# Shaping a minibinder against a putative NAD(P)H nitroreductase

The starting design was a 64-residue minibinder, an N-terminal loop followed by two helices, set against a putative NAD(P)H nitroreductase from Gammaproteobacteria.

Target sequence: MNTVIELLQKRASSPKLDAPAPTDEEVEQILRCGLRAPDHGRLKPWRFHIVQGAQLAELGHLFADIAKERGESDAKVEKSRNMPLRAPLMIVATCHPYENSKIPVTEQILAVGAAIQNMQVAISSLGYSSIWRTGECAYEEKVKRAFDVPEQGEIVGFLYIGTPTITNHAPEVELDGYVKQWIKP

Starting design: SEFSFDTKEKVVKHIKIDLDRIAKRLERVKNSKSGKPTKLQQSWLKGSVASIRFLLKRLEELLQ

The predicted pose of the binder on its target:
Amino acid sequence: MNTVIELLQKRASSPKLDAPAPTDEEVEQILRCGLRAPDHGRLKPWRFHIVQGAQLAELGHLFADIAKERGESDAKVEKSRNMPLRAPLMIVATCHPYENSKIPVTEQILAVGAAIQNMQVAISSLGYSSIWRTGECAYEEKVKRAFDVPEQGEIVGFLYIGTPTITNHAPEVELDGYVKQWIKP
Amino acid sequence: SEFSFDTKEKVVKHIKIDLDRIAKRLERVKNSKSGKPTKLQQSWLKGSVASIRFLLKRLEELLQ
Repeated sequence: MNTVIELLQKRASSPKLDAPAPTDEEVEQILRCGLRAPDHGRLKPWRFHIVQGAQLAELGHLFADIAKERGESDAKVEKSRNMPLRAPLMIVATCHPYENSKIPVTEQILAVGAAIQNMQVAISSLGYSSIWRTGECAYEEKVKRAFDVPEQGEIVGFLYIGTPTITNHAPEVELDGYVKQWIKP
Repeated sequence: SEFSFDTKEKVVKHIKIDLDRIAKRLERVKNSKSGKPTKLQQSWLKGSVASIRFLLKRLEELLQ
């Protein structure tokens, strides 16, 4: 079986992501893979931020402040503060849509999603693991502004990256129920 | 978490990591054709500086 096919079928997200993170050089390679994603109209609607080191704690403070402003419990505030601290590296992928284009915004968001998936494959091939998350923080206006996302833009994902401490086995894929031959009605 | 920075040891460790990042990046800039950082290289350097500022403030708090 082809090495790329094996990787695509066996890759699994890991909730446990420790140091080391990819090196700075490896992060640049991962991002170069992401920028090769299919992009209808070649609009390049994606922007990326690297969050590492003490900036993970700063982002946690921002999430905690938002939870506090909403009147959330102390437990929820601390959970929010700790959210970015679960991995040694985060890449935030955002969509900056070109609204004057014939290309629908949905397809521009899909291009950013394709970039994230390319990056997850590259991360796996380098011996690291990742998990792609969103949640309420992805839709917060304060968080969007912190990542330079325009009002019409979206945070497509928080990509957490690190060294996996456990081996997850990808479940076997079942095609039944999801795939069939098209037969013209 | 390593990134809670609730001990002096964690803070000092990460200051060293950030200083090493700066040194490596500056050496690559020095050895480049132009001798000047690209916009991306400058962004990397600024990120490391910002991290060190936070860590130094955290260290002052822990030393009290």

All structures and binding effects described here were predicted by computation, and none is an experimental finding.

In the binder's loop, S1 hydrogen-bonded to the backbone of target L85, F3 nestled among target G53, L56, L85 and P88, and F5 covered target G53, A54 and A57. On the first helix, R21, R25 and R28 formed salt bridges with target D24, E28 and E25, respectively. On the second, W44 lay across target D24, V27, E28 and I50, while S51, F54 and L55 gathered around target A54.

Each trial introduced mutations into the template, meaning the best design so far, and was compared with it. Mutations always refer to the binder.

## 1. R25L

R25L was predicted to be tolerated, ranking level with the template, and was not kept. Leucine gave up the salt bridge to target E28 and found no lasting contact of its own. Binder R28 picked up E28, which may have compensated.

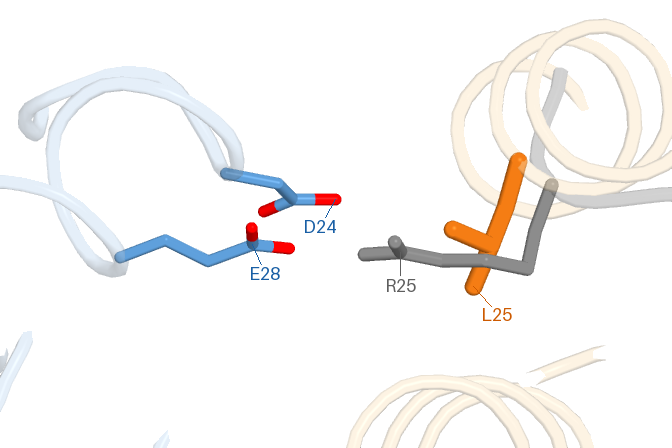
R25L near target D24 and E28, with the old side chain gray, the new one orange and target residues blue. These views use one predicted model apiece and draw its polar contacts as dashes; a bond that most other predictions lack is treated as absent in the text.

## 2. F3G/F5Q

F3G/F5Q was a far poorer predicted binder and was discarded. The phenylalanines had covered the largely nonpolar surface around target G53, A57 and L85, and without them the binder could not be placed reliably. Glycine has no side chain and glutamine is polar, so lost hydrophobic packing is a likely cause, though the two effects cannot be separated.

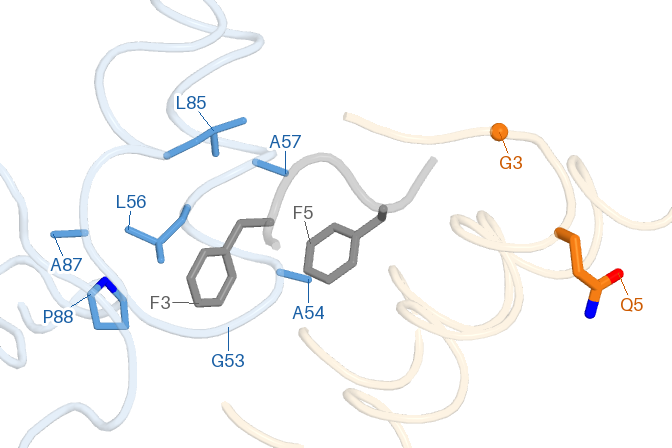
F3G/F5Q laid onto the earlier design's pose, beside target G53, A54, L56, A57, L85 and P88.

## 3. F3I/R28M/F54H

With F3I/R28M/F54H, predicted affinity fell sharply, and the template stood. The mutations replaced the ring against target L85 and P88, the charge paired with target E25, and the ring lying along target A54, A57, E58 and H61. No trustworthy arrangement emerged, so new contacts could not be read, and no single mutation can be blamed.

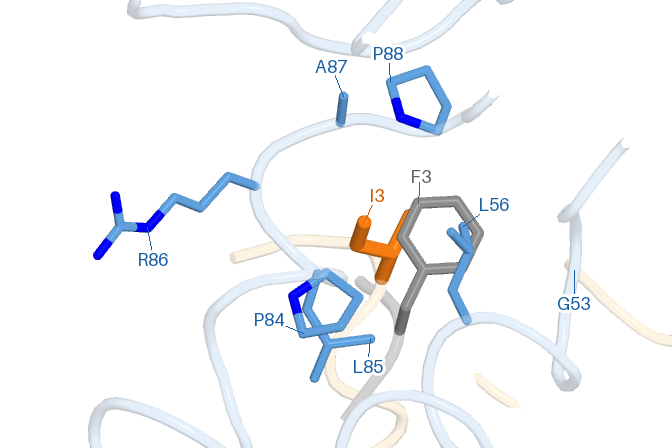
F3I among target G53, L56, L85 and P88.

## 4. F5Y/R28S/F54W

F5Y/R28S/F54W ranked about the same as the template and was not carried forward. Binder Y5 still covered target A54 and A57, W54 kept the old ring's partners except target H61, and S28 only grazed target E25. Hydrogen bonds appeared elsewhere to target Q52 and Q55, while binder R21 lost its bridge to target D24 and the loop loosened at target L56 and L85. Gains and losses may have balanced.

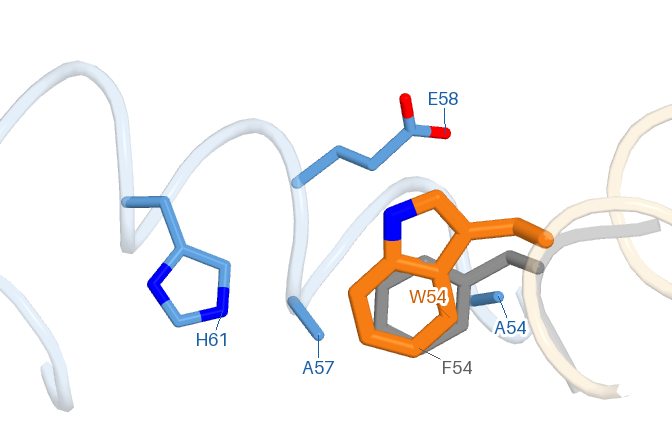
F54W beside target A54, A57, E58 and H61.

## 5. F3N

F3N was expected to hurt binding and was dropped. With a small polar amide replacing the ring among target G53, L56, L85 and P88, the binder's placement became uncertain. This trial isolated position 3, suggesting that its nonpolar packing mattered even with binder F5 intact.

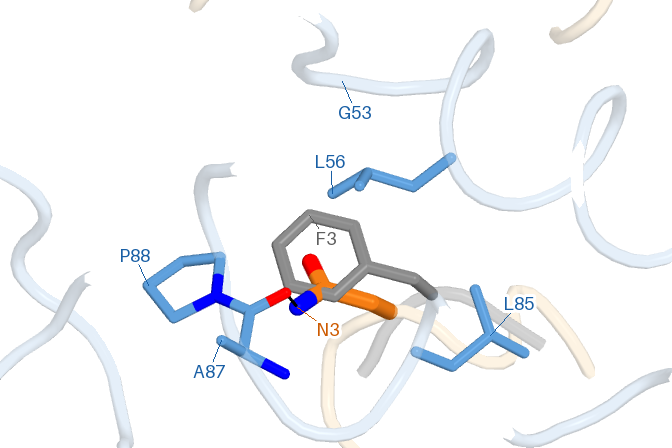
F3N with target G53, L56, L85, A87 and P88.

## 6. R28M/L40Y

R28M/L40Y left predicted affinity essentially unchanged, so the template remained. Methionine surrendered the salt bridge to target E25. Binder L40 had only brushed target E28, whereas tyrosine rested against it and formed a hydrogen bond. Either the effects offset each other or both were small.

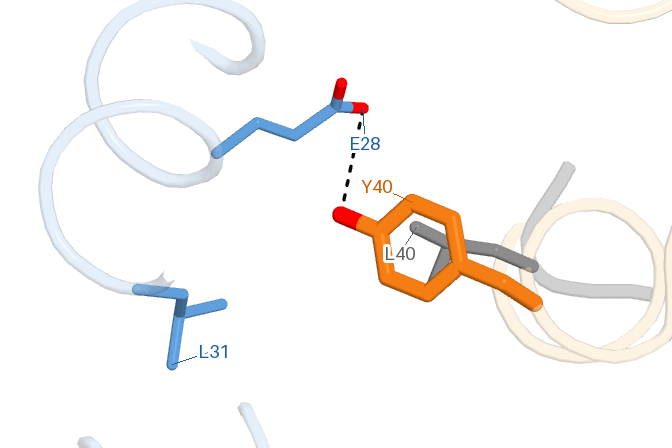
L40Y next to target E28 and L31.

## 7. F54Y

F54Y was a better predicted binder and became the template. Tyrosine preserved the ring's contacts with target A54, A57, E58 and H61 and added a hydrogen bond to H61. That bond plausibly explains the gain: a hydroxyl on the ring's edge can engage a histidine while the face stays on the small alanines.

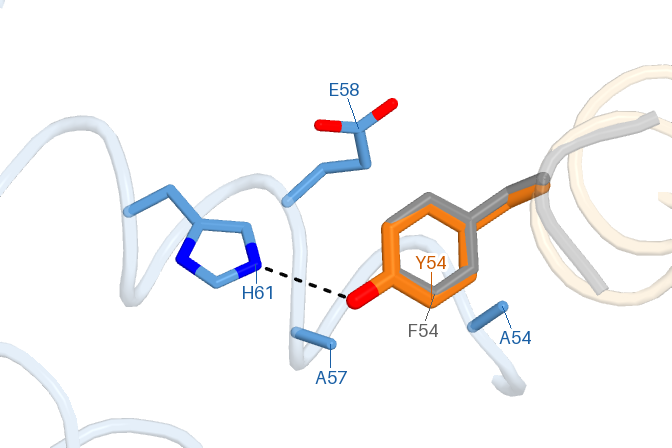
F54Y alongside target A54, A57, E58 and H61.

## 8. F3A/F5R/R21A

F3A/F5R/R21A was predicted to be severely damaging and was rejected. It removed both loop rings, put a charge at the position facing target A54 and A57, and deleted the arginine paired with target D24. The modelled complex was too uncertain to interpret. The result fits a need for loop packing, although R21A may have contributed.

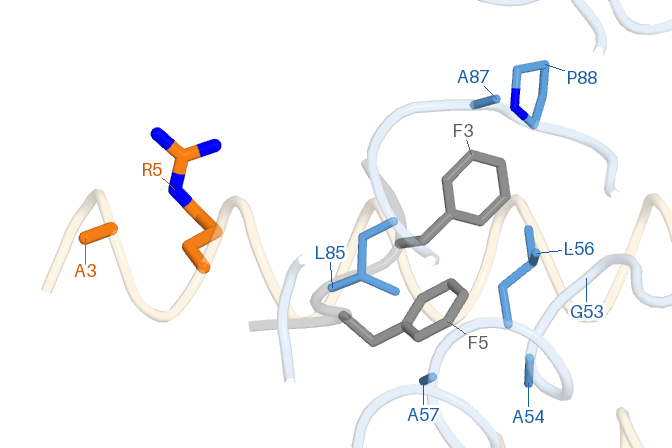
F3A/F5R superimposed on the earlier design's pose, near target G53, A54, L56, A57, L85 and P88.

## 9. L55F

L55F ranked worse and was not retained. Phenylalanine touched target A54 just as leucine had, so the local contact does not explain the result. Elsewhere, binder R25 gained contacts with target D24 and Q52, but F3 withdrew from target G53 and L56, and F5 from target A54. The bulkier residue may have disturbed the loop's seating.

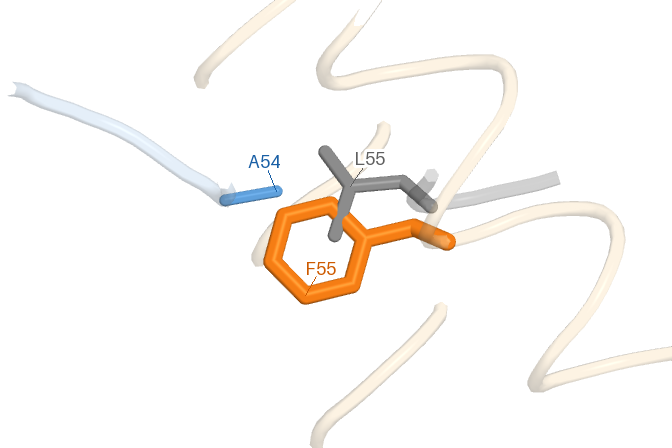
L55F against target A54.

## 10. R25E

Predicted affinity fell steeply with R25E, which was discarded. The salt bridge to target E28 vanished, as did binder W44's hydrogen bond to that residue, and the glutamate found no stable partner. Leucine had lost the same bridge harmlessly in trial 1, so the likelier cause was repulsion between the new negative charge and target D24 and E28.

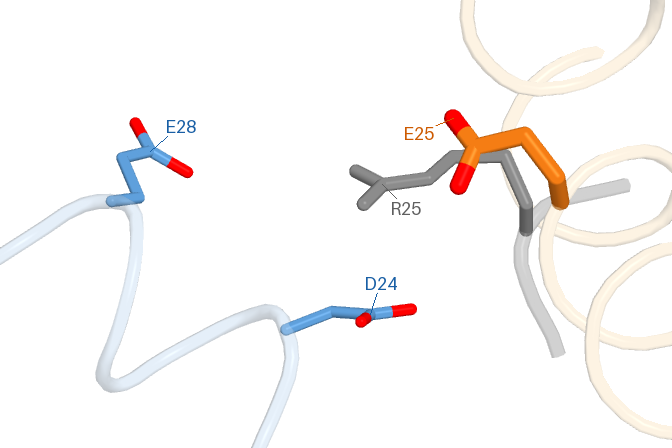
R25E near target D24 and E28.

## 11. S1N/F3Y

S1N/F3Y was predicted to be advantageous, and both mutations joined F54Y in the template. Asparagine kept serine's hydrogen bond to the backbone of target L85 and also leaned against that residue. Tyrosine held target L56, L85 and P88 but no longer met G53. Aromatic packing thus survived, though which mutation supplied the gain is unresolved.

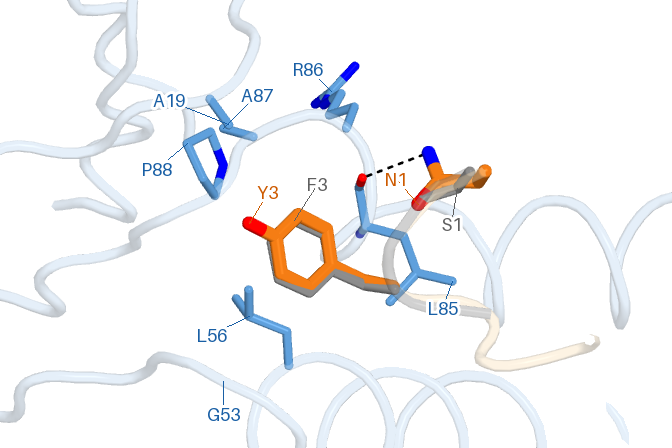
S1N/F3Y with target A19, G53, L56, L85 and P88.

## 12. W44R

W44R raised predicted affinity and was carried forward. Tryptophan had spread over target D24, V27, E28 and I50, hydrogen-bonding to E28. Arginine kept the I50 contact, formed a salt bridge with D24 and hydrogen-bonded to target Q52. Its hydrocarbon stem and charged tip probably suited this mixed surface.

The binder's other arginines also rearranged: R25 moved from target E28 to D24 and Q52, while R21 released D24.

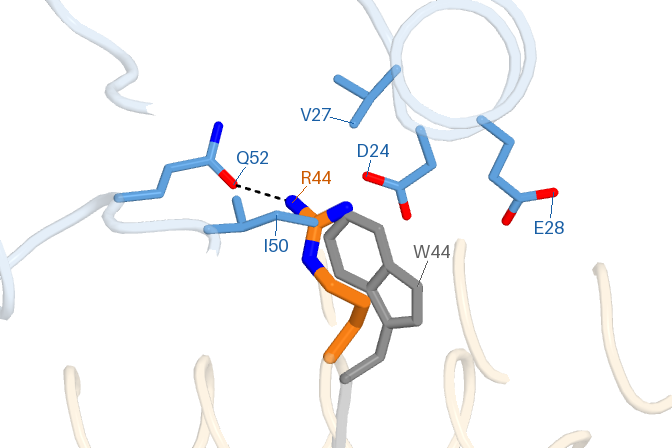
W44R amid target D24, V27, E28, I50 and Q52.

## 13. S4N/R25Y/L40Y

S4N/R25Y/L40Y ranked better, and all three mutations entered the template. Binder N4, like the serine before it, scarcely reached target L85. Y25 gave up arginine's bonds to target D24 and Q52, and position 40 shifted its packing from target E28 to I50.

Meanwhile, binder R21 left target Q52 and regained D24, F5 recovered target G53, and S51 lost its hydrogen bond to target A54. A ring against nonpolar I50 may have helped, but no mutation was isolated, and L40Y had been part of a neutral pair in trial 6.

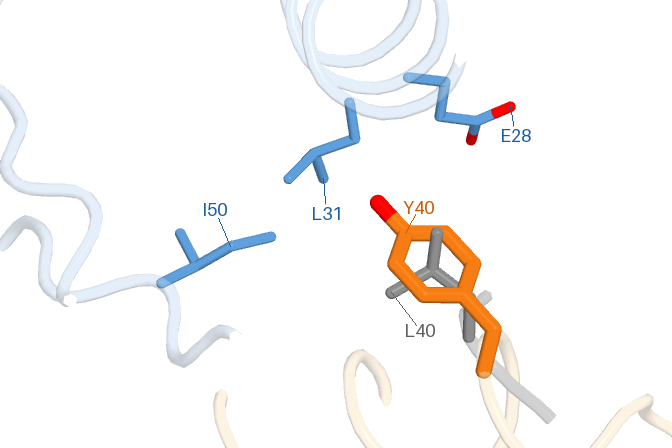
L40Y beside target E28, L31 and I50.

## 14. R44S

R44S was a much poorer predicted binder, so arginine stayed. Serine retained none of the contacts with target D24, I50 and Q52, presumably being too short to reach. The backbone of binder G47 also lost its hydrogen bond to target Q55. Binder S51 regained its bond to target A54, evidently without making up the difference.

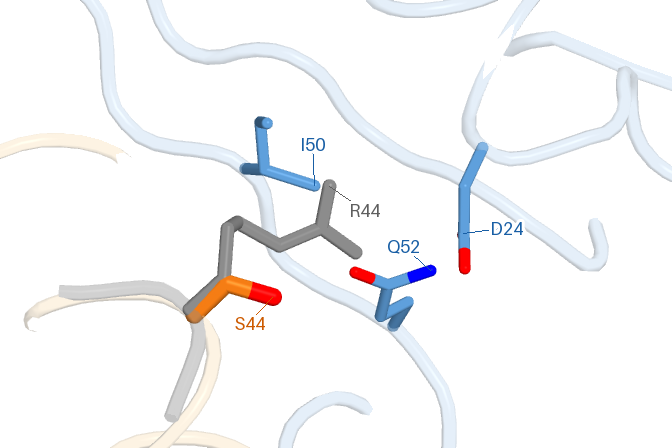
R44S with target D24, I50 and Q52.

## 15. V12I/Y25M/Y40F

V12I/Y25M/Y40F was predicted to be tolerated without benefit, leaving the template unchanged. Position 12 had no persistent target contact before or after. Methionine settled against target D24, which tyrosine had only skimmed, and phenylalanine extended from target I50 to E28 and L31. Binder R21 and S51 gained hydrogen bonds, while F5, R21 and K24 lost some packing, so the changes may have cancelled.

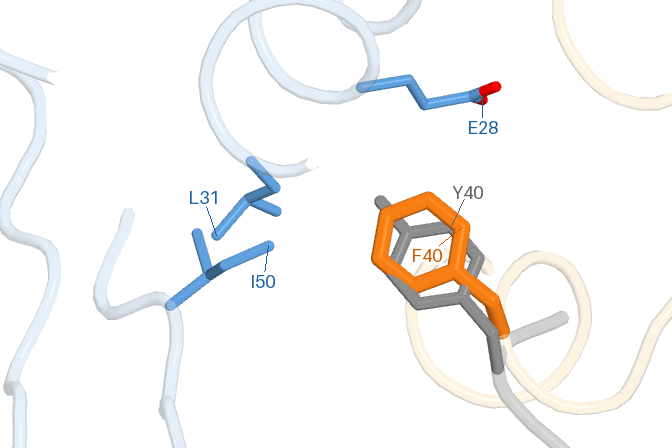
Y40F, from the triple mutant, near target E28, L31 and I50.

## 16. Y40F

Y40F alone ranked level with the template and was not adopted. The ring stayed on target I50 and also touched E28, while binder K24 lost its packing against target D24. The hydroxyl therefore seemed dispensable here, unlike the one at binder position 54, which had a hydrogen-bonding partner.

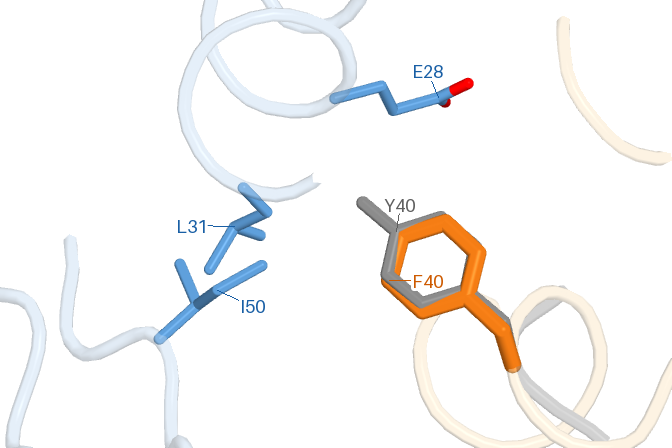
Y40F beside target E28, L31 and I50.

## The final design

The best design came from trial 13. It carried S1N/F3Y/S4N/R25Y/L40Y/W44R/F54Y and was a far better predicted binder than the start, with a confidently modelled interface.

Final sequence: NEYNFDTKEKVVKHIKIDLDRIAKYLERVKNSKSGKPTKYQQSRLKGSVASIRYLLKRLEELLQ

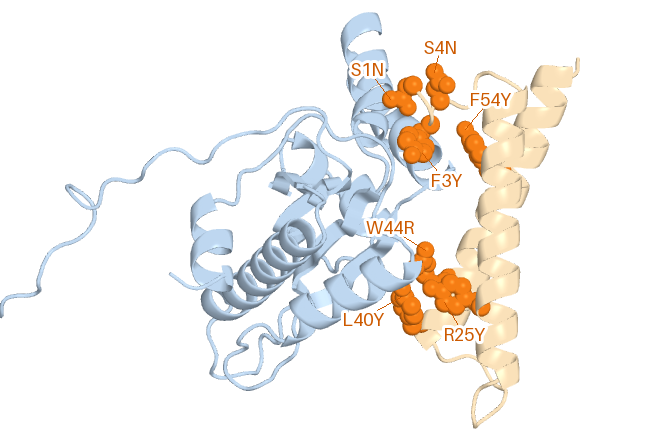
The whole final complex, with the target pale blue, the binder pale orange and side chains that differ from the start as orange spheres.

## What this target wants from a binder

The predictions favor aromatic residues in the binder's loop: position 3 against target L56, L85 and P88, and position 5 over target A54 and A57. The evidence is firmer for position 3, since position 5 never changed alone. Beside them, serine or asparagine at position 1 can hydrogen-bond to the backbone of target L85.

On the second helix, they favor tyrosine at 54, bonding to target H61, and arginine at 44, spanning target D24, I50 and Q52. Either tyrosine or phenylalanine serves at 40 against target I50. On the first helix, R21 and K24 complement the acidic patch at target D24 and E25, while positions 25 and 28 need not be positive.

The predictions argue against removing the ring at binder position 3, placing a negative charge at 25, shortening 44 to serine, or enlarging L55 to phenylalanine.